Q: This site mixes exposed aromatic and aliphatic side chains with charged groups and loop backbone, so a binder has to cover greasy surface without stranding polar atoms. How do substitutions shift that balance? The target is a 4Fe-4S ferredoxin-type domain-containing protein from Bacteroidales.

Target sequence: MKYLNQEIENELKNQGAELIRFVGISHLDEKQNRQLPTAIVFALPLTAEYAKMVFNIPDYVQVRIADNYNFDDDEYSQTEHKAGEIADELAKFITGKGYKAISQSDTGLLADGVFNFETKESVLPHKTVALLGGLGWIGKNNLLITPEYGAAQCLGTVLTDAPLETVLHEPLSSKCGNCITCVNICERKVLKGKIWSRSVSRDEIVDIHGCSTCLKCLVHCPRTQIYIKRNIV

The starting design, a 73-residue minibinder: NKNGFSLDTLMWLIRMSYSLYNYVKKNVKDKKEKERHVKQLEEMLRSMEKNFPDEELFLEKKRELEEMIEDLR

A model of the two together, with the target as the first chain:
Amino acid sequence: MKYLNQEIENELKNQGAELIRFVGISHLDEKQNRQLPTAIVFALPLTAEYAKMVFNIPDYVQVRIADNYNFDDDEYSQTEHKAGEIADELAKFITGKGYKAISQSDTGLLADGVFNFETKESVLPHKTVALLGGLGWIGKNNLLITPEYGAAQCLGTVLTDAPLETVLHEPLSSKCGNCITCVNICERKVLKGKIWSRSVSRDEIVDIHGCSTCLKCLVHCPRTQIYIKRNIV
Amino acid sequence: NKNGFSLDTLMWLIRMSYSLYNYVKKNVKDKKEKERHVKQLEEMLRSMEKNFPDEELFLEKKRELEEMIEDLR
């Protein structure tokens, strides 16, 4: 158990993953845990330089999208894709050791029929696993907020029956308080200002279909600004 | 668009269609499983036709997406 946890952690770290948690999920509904007792969650940070650039050029992502639909140069798109690739590779690594493993990459979830492309919802969101792993809280921008990176991370998850030592945390209460910076900056007006709690649905927080993935709410979050300031002189 | 769907959703659907196609070409041998994935690709194309019928990006990619689906039949 301890040896395998370390081996997986080293593999993930070698690919640039951070905030790695092995989370017990046996208590979740069988549709969510897919009859596997453990979820592995990891984060890929967005660079502070990228977050600062998006902050300083408010239309940056929109301009790049309009300027020929090219995701190859966009760090957010590359990081999201990489998180899925790392999850796919980790699942193969664990399966190669003789255990069951399921990658929760978008392609994997879609192939398994457990991702609804019309609602953009999986049966077990990455940020739910992150909450249960004690990594942070859900902001009014509907993003995982961590002390380390604010909102500036992409997540990946793998489900497994590998014999891993796990943790399980109560989800942290939101620490946004009275801040509504993300709500005010959202040009599409899709953020509703609702404080996340266990009983609050995604649709009470955000109209996901109207979101343009402009990242303004991500980079303007004060917690993300703390990360940027720490890492850029 | 009129349903409140952003262009980002269209771009995501196109990317996922390519990813699923490549996954099926590389990894799927079982005929019933392949047919299931072809149906998924058709549903994604239909969603793009419904929600983005006049978007230049969709119109530009539509023929290629149709060829990918036909290639897997």

A: Every structure and outcome here is a computed prediction, untested by experiment. At the start, the binder's first helix and the loop before it make most of the contacts, with help from the second and third helices. Each candidate is compared with the current lead, the best design so far.

Q: What is the expected affinity change for Glu43Leu, in the binder's second helix?

A: A decrease. Glu43 rests against the target's Phe117. Leucine might seem a natural partner for that ring, but the candidate cannot be placed reliably, so its contacts offer no explanation.

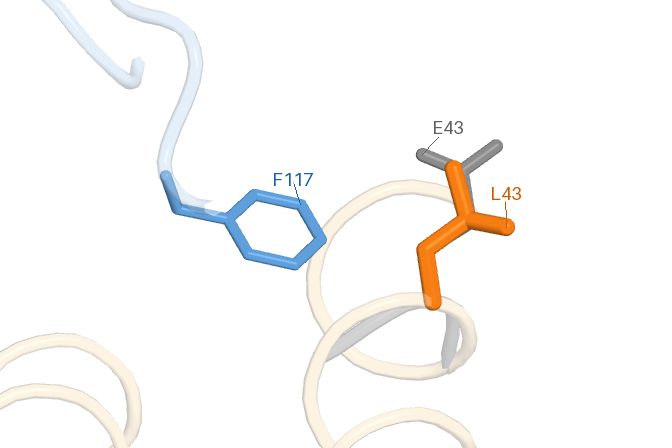
Glu43Leu laid onto the earlier design's pose near target Phe117, with the old side chain gray, the new one orange and target residues blue. These views use one predicted model apiece and draw its polar contacts as dashes; the description keeps to bonds found in a majority of the models.

Q: Is Leu20Phe, in the first helix, an upgrade for binding?

A: No, it's a predicted sideways move. Leucine touches target Ala111, and phenylalanine also reaches Leu110. Elsewhere, binder Ser47 gains a hydrogen bond to target Glu118 while binder Gln40 loses one to the target's Leu110 backbone, so the changes may cancel.

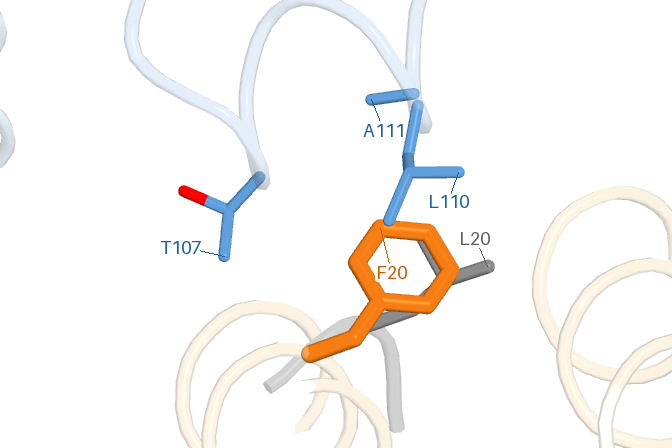
Leu20Phe beside target Thr107, Leu110 and Ala111.

Q: How does Phe5Leu compare with the current lead?

A: It probably underperforms. Phe5, in the binder's opening loop, lies against target His209. With leucine, no dependable binding arrangement emerges, leaving the cause uncertain.

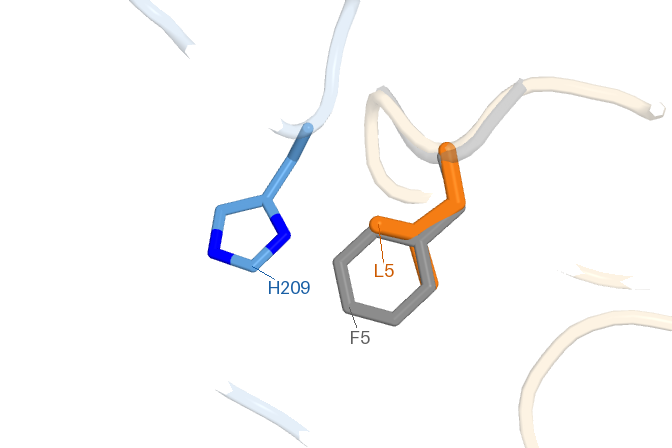
Phe5Leu laid onto the earlier design's pose, beside target His209.

Q: Does the Arg15Val candidate bind more tightly?

A: No, predicted binding is far weaker. Arg15, in the first helix, only grazes target Phe71, and the valine candidate has no trustworthy placement. The contacts don't explain so large a loss, though valine's branched side chain suits helices poorly and might unsettle this one.

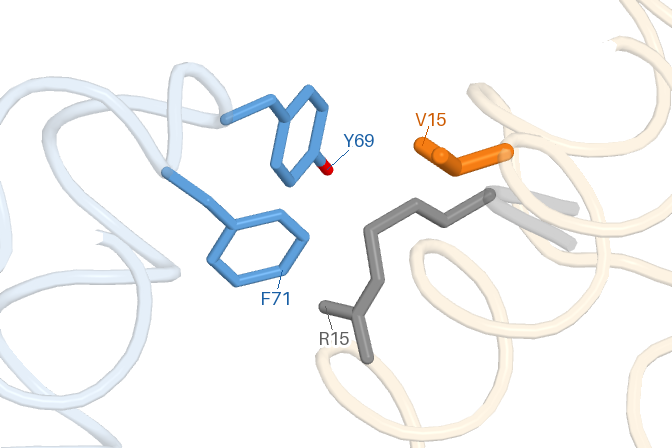
Arg15Val near target Tyr69 and Phe71.

Q: What affinity change is expected from Leu13Tyr?

A: An increase, making it the current lead. Leu13, in the first helix, leans on target Phe117. Tyrosine hydrogen-bonds to that residue's backbone, plausibly because its hydroxyl reaches a polar group that leucine cannot satisfy. The binder's opening loop also gains hydrogen bonds to target Arg188 and His209, although some contacts elsewhere disappear.

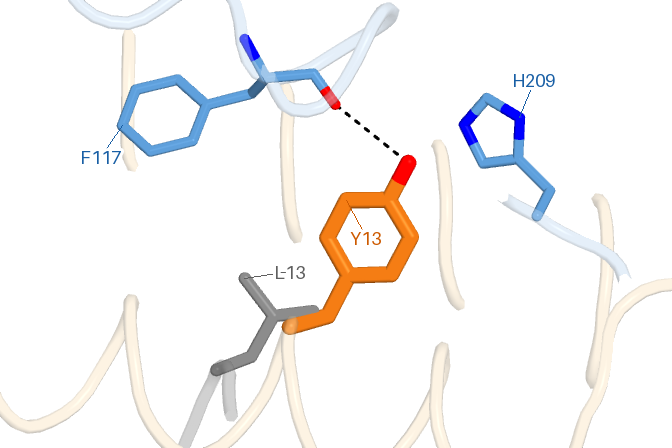
Leu13Tyr with target Phe117 and His209.

Q: With Tyr13 in place, is Phe5Trp an upgrade?

A: Yes, a predicted upgrade, and it is carried forward. Both rings sit against target His209. The broader indole might fit it better, but no new partner appears, so the contacts leave the gain unexplained.

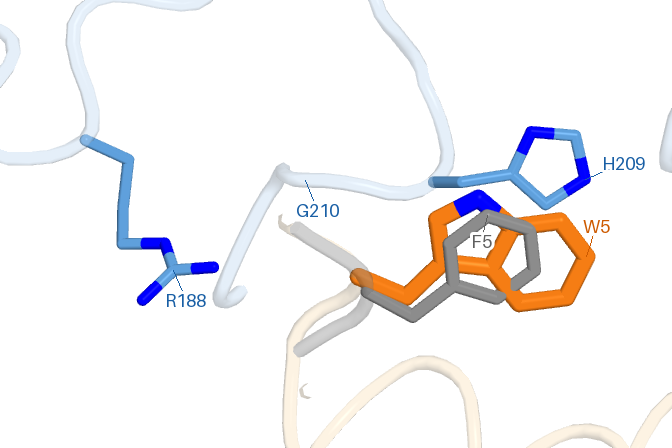
Phe5Trp beside target Arg188, His209 and Gly210.

Q: How does Ser47Ile fare against that design?

A: It probably outperforms it, and joins the current lead. Ser47, in the second helix, has no lasting contact with the target, whereas isoleucine meets target Phe117 and Glu118. The larger nonpolar side chain likely helps cover that loop. Binder Ser19 also picks up a hydrogen bond to target Thr107.

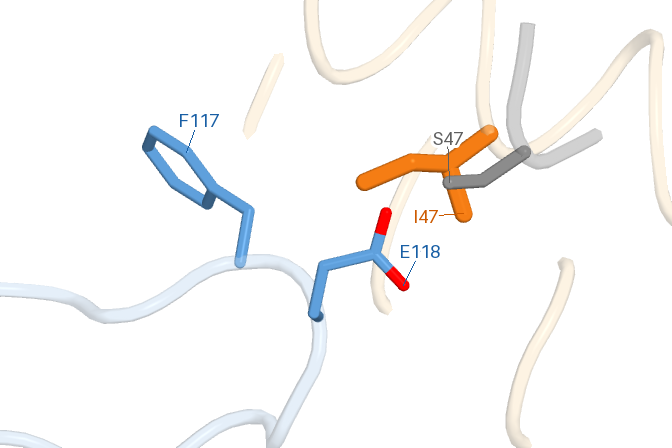
Ser47Ile with target Phe117 and Glu118.

Q: Does Thr9Trp tighten binding?

A: No, modelled binding is much weaker. Thr9, in the first helix, hydrogen-bonds to target Lys120 and the His209 backbone. Tryptophan touches more of the target, including Glu118, Thr119 and Ile208, and bonds to the Ile208 backbone, but gives up threonine's hydrogen bonds. Binder Ser6 also loses a bond to target His209, and binder Trp12 leaves target Phe117. The bulk probably disrupts a closely fitted polar network.

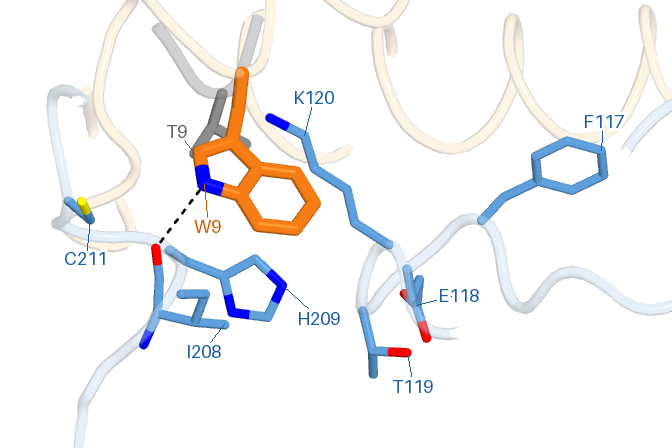
Thr9Trp among target Phe117, Glu118, Thr119, Lys120, Ile208, His209 and Cys211.

Q: What is the expected affinity change for Met16His?

A: None to speak of, so methionine stays. From the first helix, Met16 contacts target Asp106, Leu110 and Phe115. Histidine keeps the nonpolar partners and hydrogen-bonds to the aspartate. That bond may only repay the cost of taking polar groups out of water.

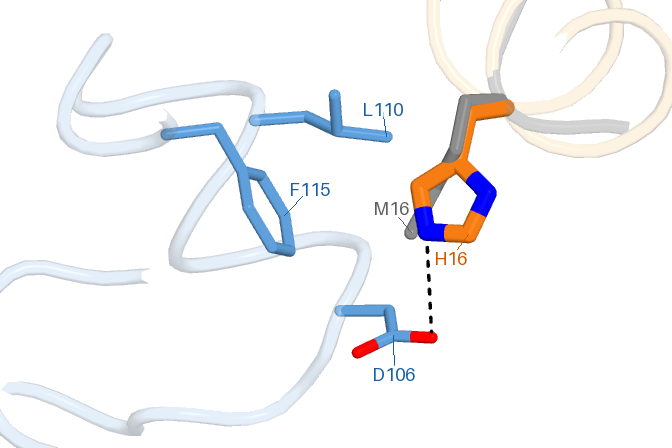
Met16His with target Asp106, Leu110 and Phe115.

Q: Is Leu20Ser an upgrade over the current lead?

A: No, it's computed to be a sideways move. Leu20 now touches target Leu110, and serine does too, though binder Ser19 loses its bond to target Thr107. Since phenylalanine also changes little, size seems unimportant here.

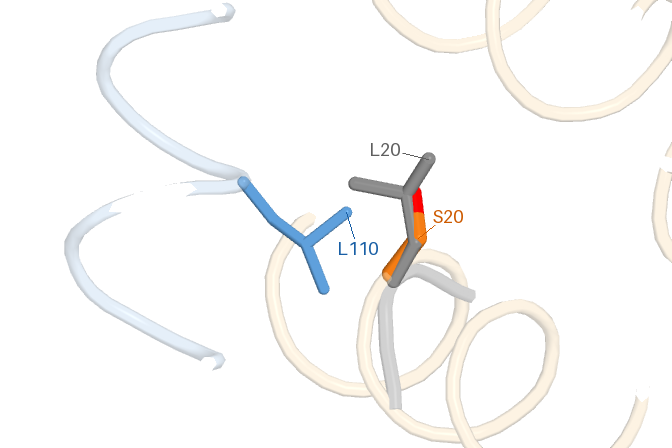
Leu20Ser beside target Leu110.

Q: How does Ser19Ile measure up?

A: It probably outperforms the current lead, and replaces it. This first-helix position trades serine's hydrogen bond with target Thr107 for packing against Asp106, Thr107 and Leu110. Covering that target helix appears to be worth more than a bond that water could also supply.

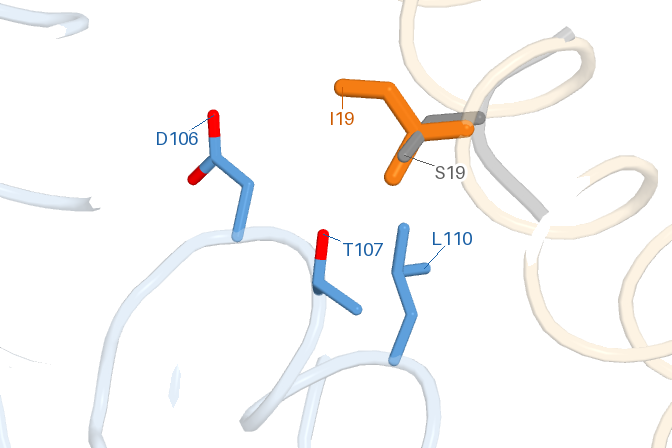
Ser19Ile with target Asp106, Thr107 and Leu110.

Q: Does the Trp5Tyr candidate hold the target more tightly?

A: No, predicted binding is essentially unchanged. Tyrosine rests on target His209 as tryptophan does, suggesting that the indole is dispensable in this background. Trp5 stays.

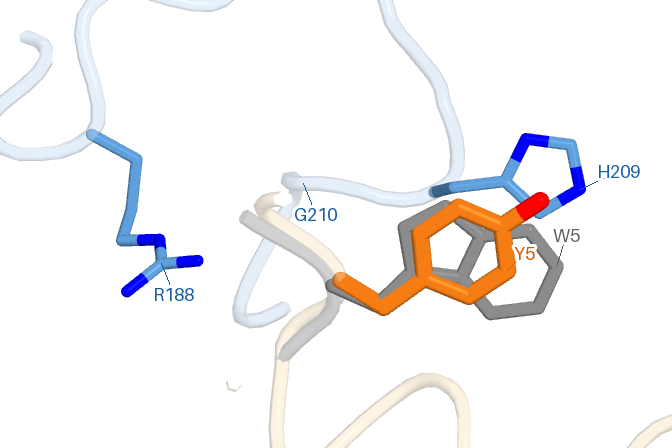
Trp5Tyr near target Arg188, His209 and Gly210.

Q: With Ile19 now in the binder, what affinity change is expected from Met16His?

A: Again, hardly any. Histidine keeps methionine's target partners, Asp106, Leu110 and Phe115, and adds a hydrogen bond to the aspartate. A close approach of like charges, binder Glu43 and target Glu118, also disappears, yet without evident benefit.

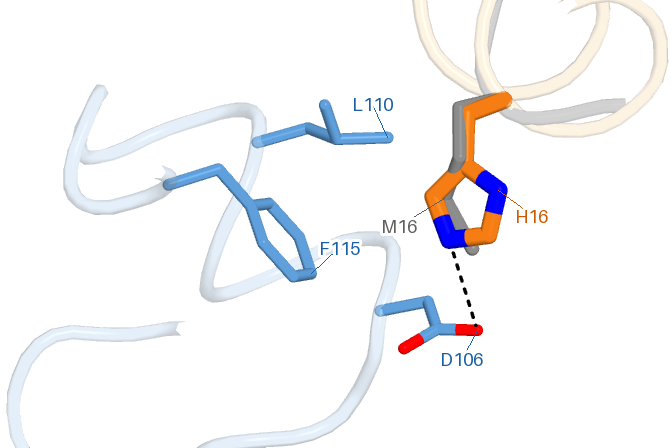
Met16His beside target Asp106, Leu110 and Phe115.

Q: Is Asp8Tyr an upgrade for binding?

A: No, the prediction is a sideways move. Asp8, early in the first helix, touches target Ser212 and hydrogen-bonds to Thr213. Tyrosine lies against both without that bond, apparently an even exchange.

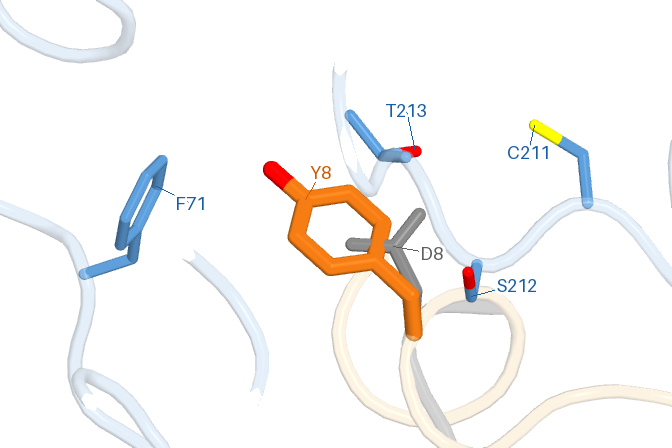
Asp8Tyr with target Phe71, Cys211, Ser212 and Thr213.

Q: How does Trp5Gln compare with the current lead?

A: It probably matches it. Glutamine, like tryptophan, lies against target His209, so an aromatic ring seems unnecessary here. Its flat amide might cover histidine in a way branched leucine cannot, but the leucine result comes from a different background.

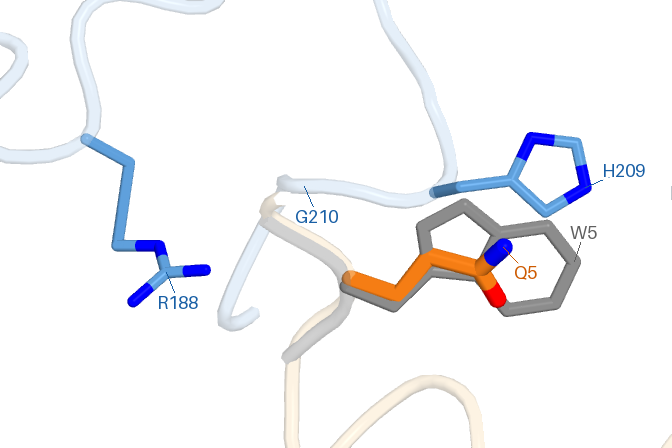
Trp5Gln beside target Arg188, His209 and Gly210.

Q: Which design ranks best overall?

A: The one carrying Phe5Trp + Leu13Tyr + Ser19Ile + Ser47Ile. It is predicted to bind far better than the start, with a confidently modelled interface.

Its sequence: NKNGWSLDTLMWYIRMSYILYNYVKKNVKDKKEKERHVKQLEEMLRIMEKNFPDEELFLEKKRELEEMIEDLR

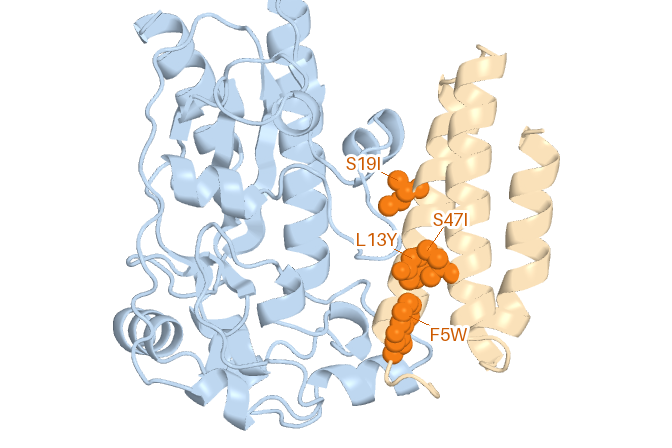
The whole final complex, with the target pale blue, the binder pale orange and side chains that differ from the start as orange spheres.

Q: What does this target want from a binder?

A: The predictions favor nonpolar cover beside a preserved polar network. Binder Trp12, Tyr13, Met44 and Ile47 gather around target Phe117, with tyrosine also bonding to its backbone. Binder Met16, Ile19 and Tyr23 cover the target helix from Asp106 to Ala111, and isoleucine is preferred to serine at both 19 and 47. Small, polar Ser6 and Thr9 on the binder hydrogen-bond to the target's His209 backbone.

At binder position 5, tryptophan is favored over phenylalanine, with tyrosine or glutamine comparable to tryptophan. Positions 8, 16 and 20 tolerate the alternatives tried without gaining from them. The predictions argue against leucine at 5 or 43, and most strongly against valine at 15 or bulky tryptophan at 9.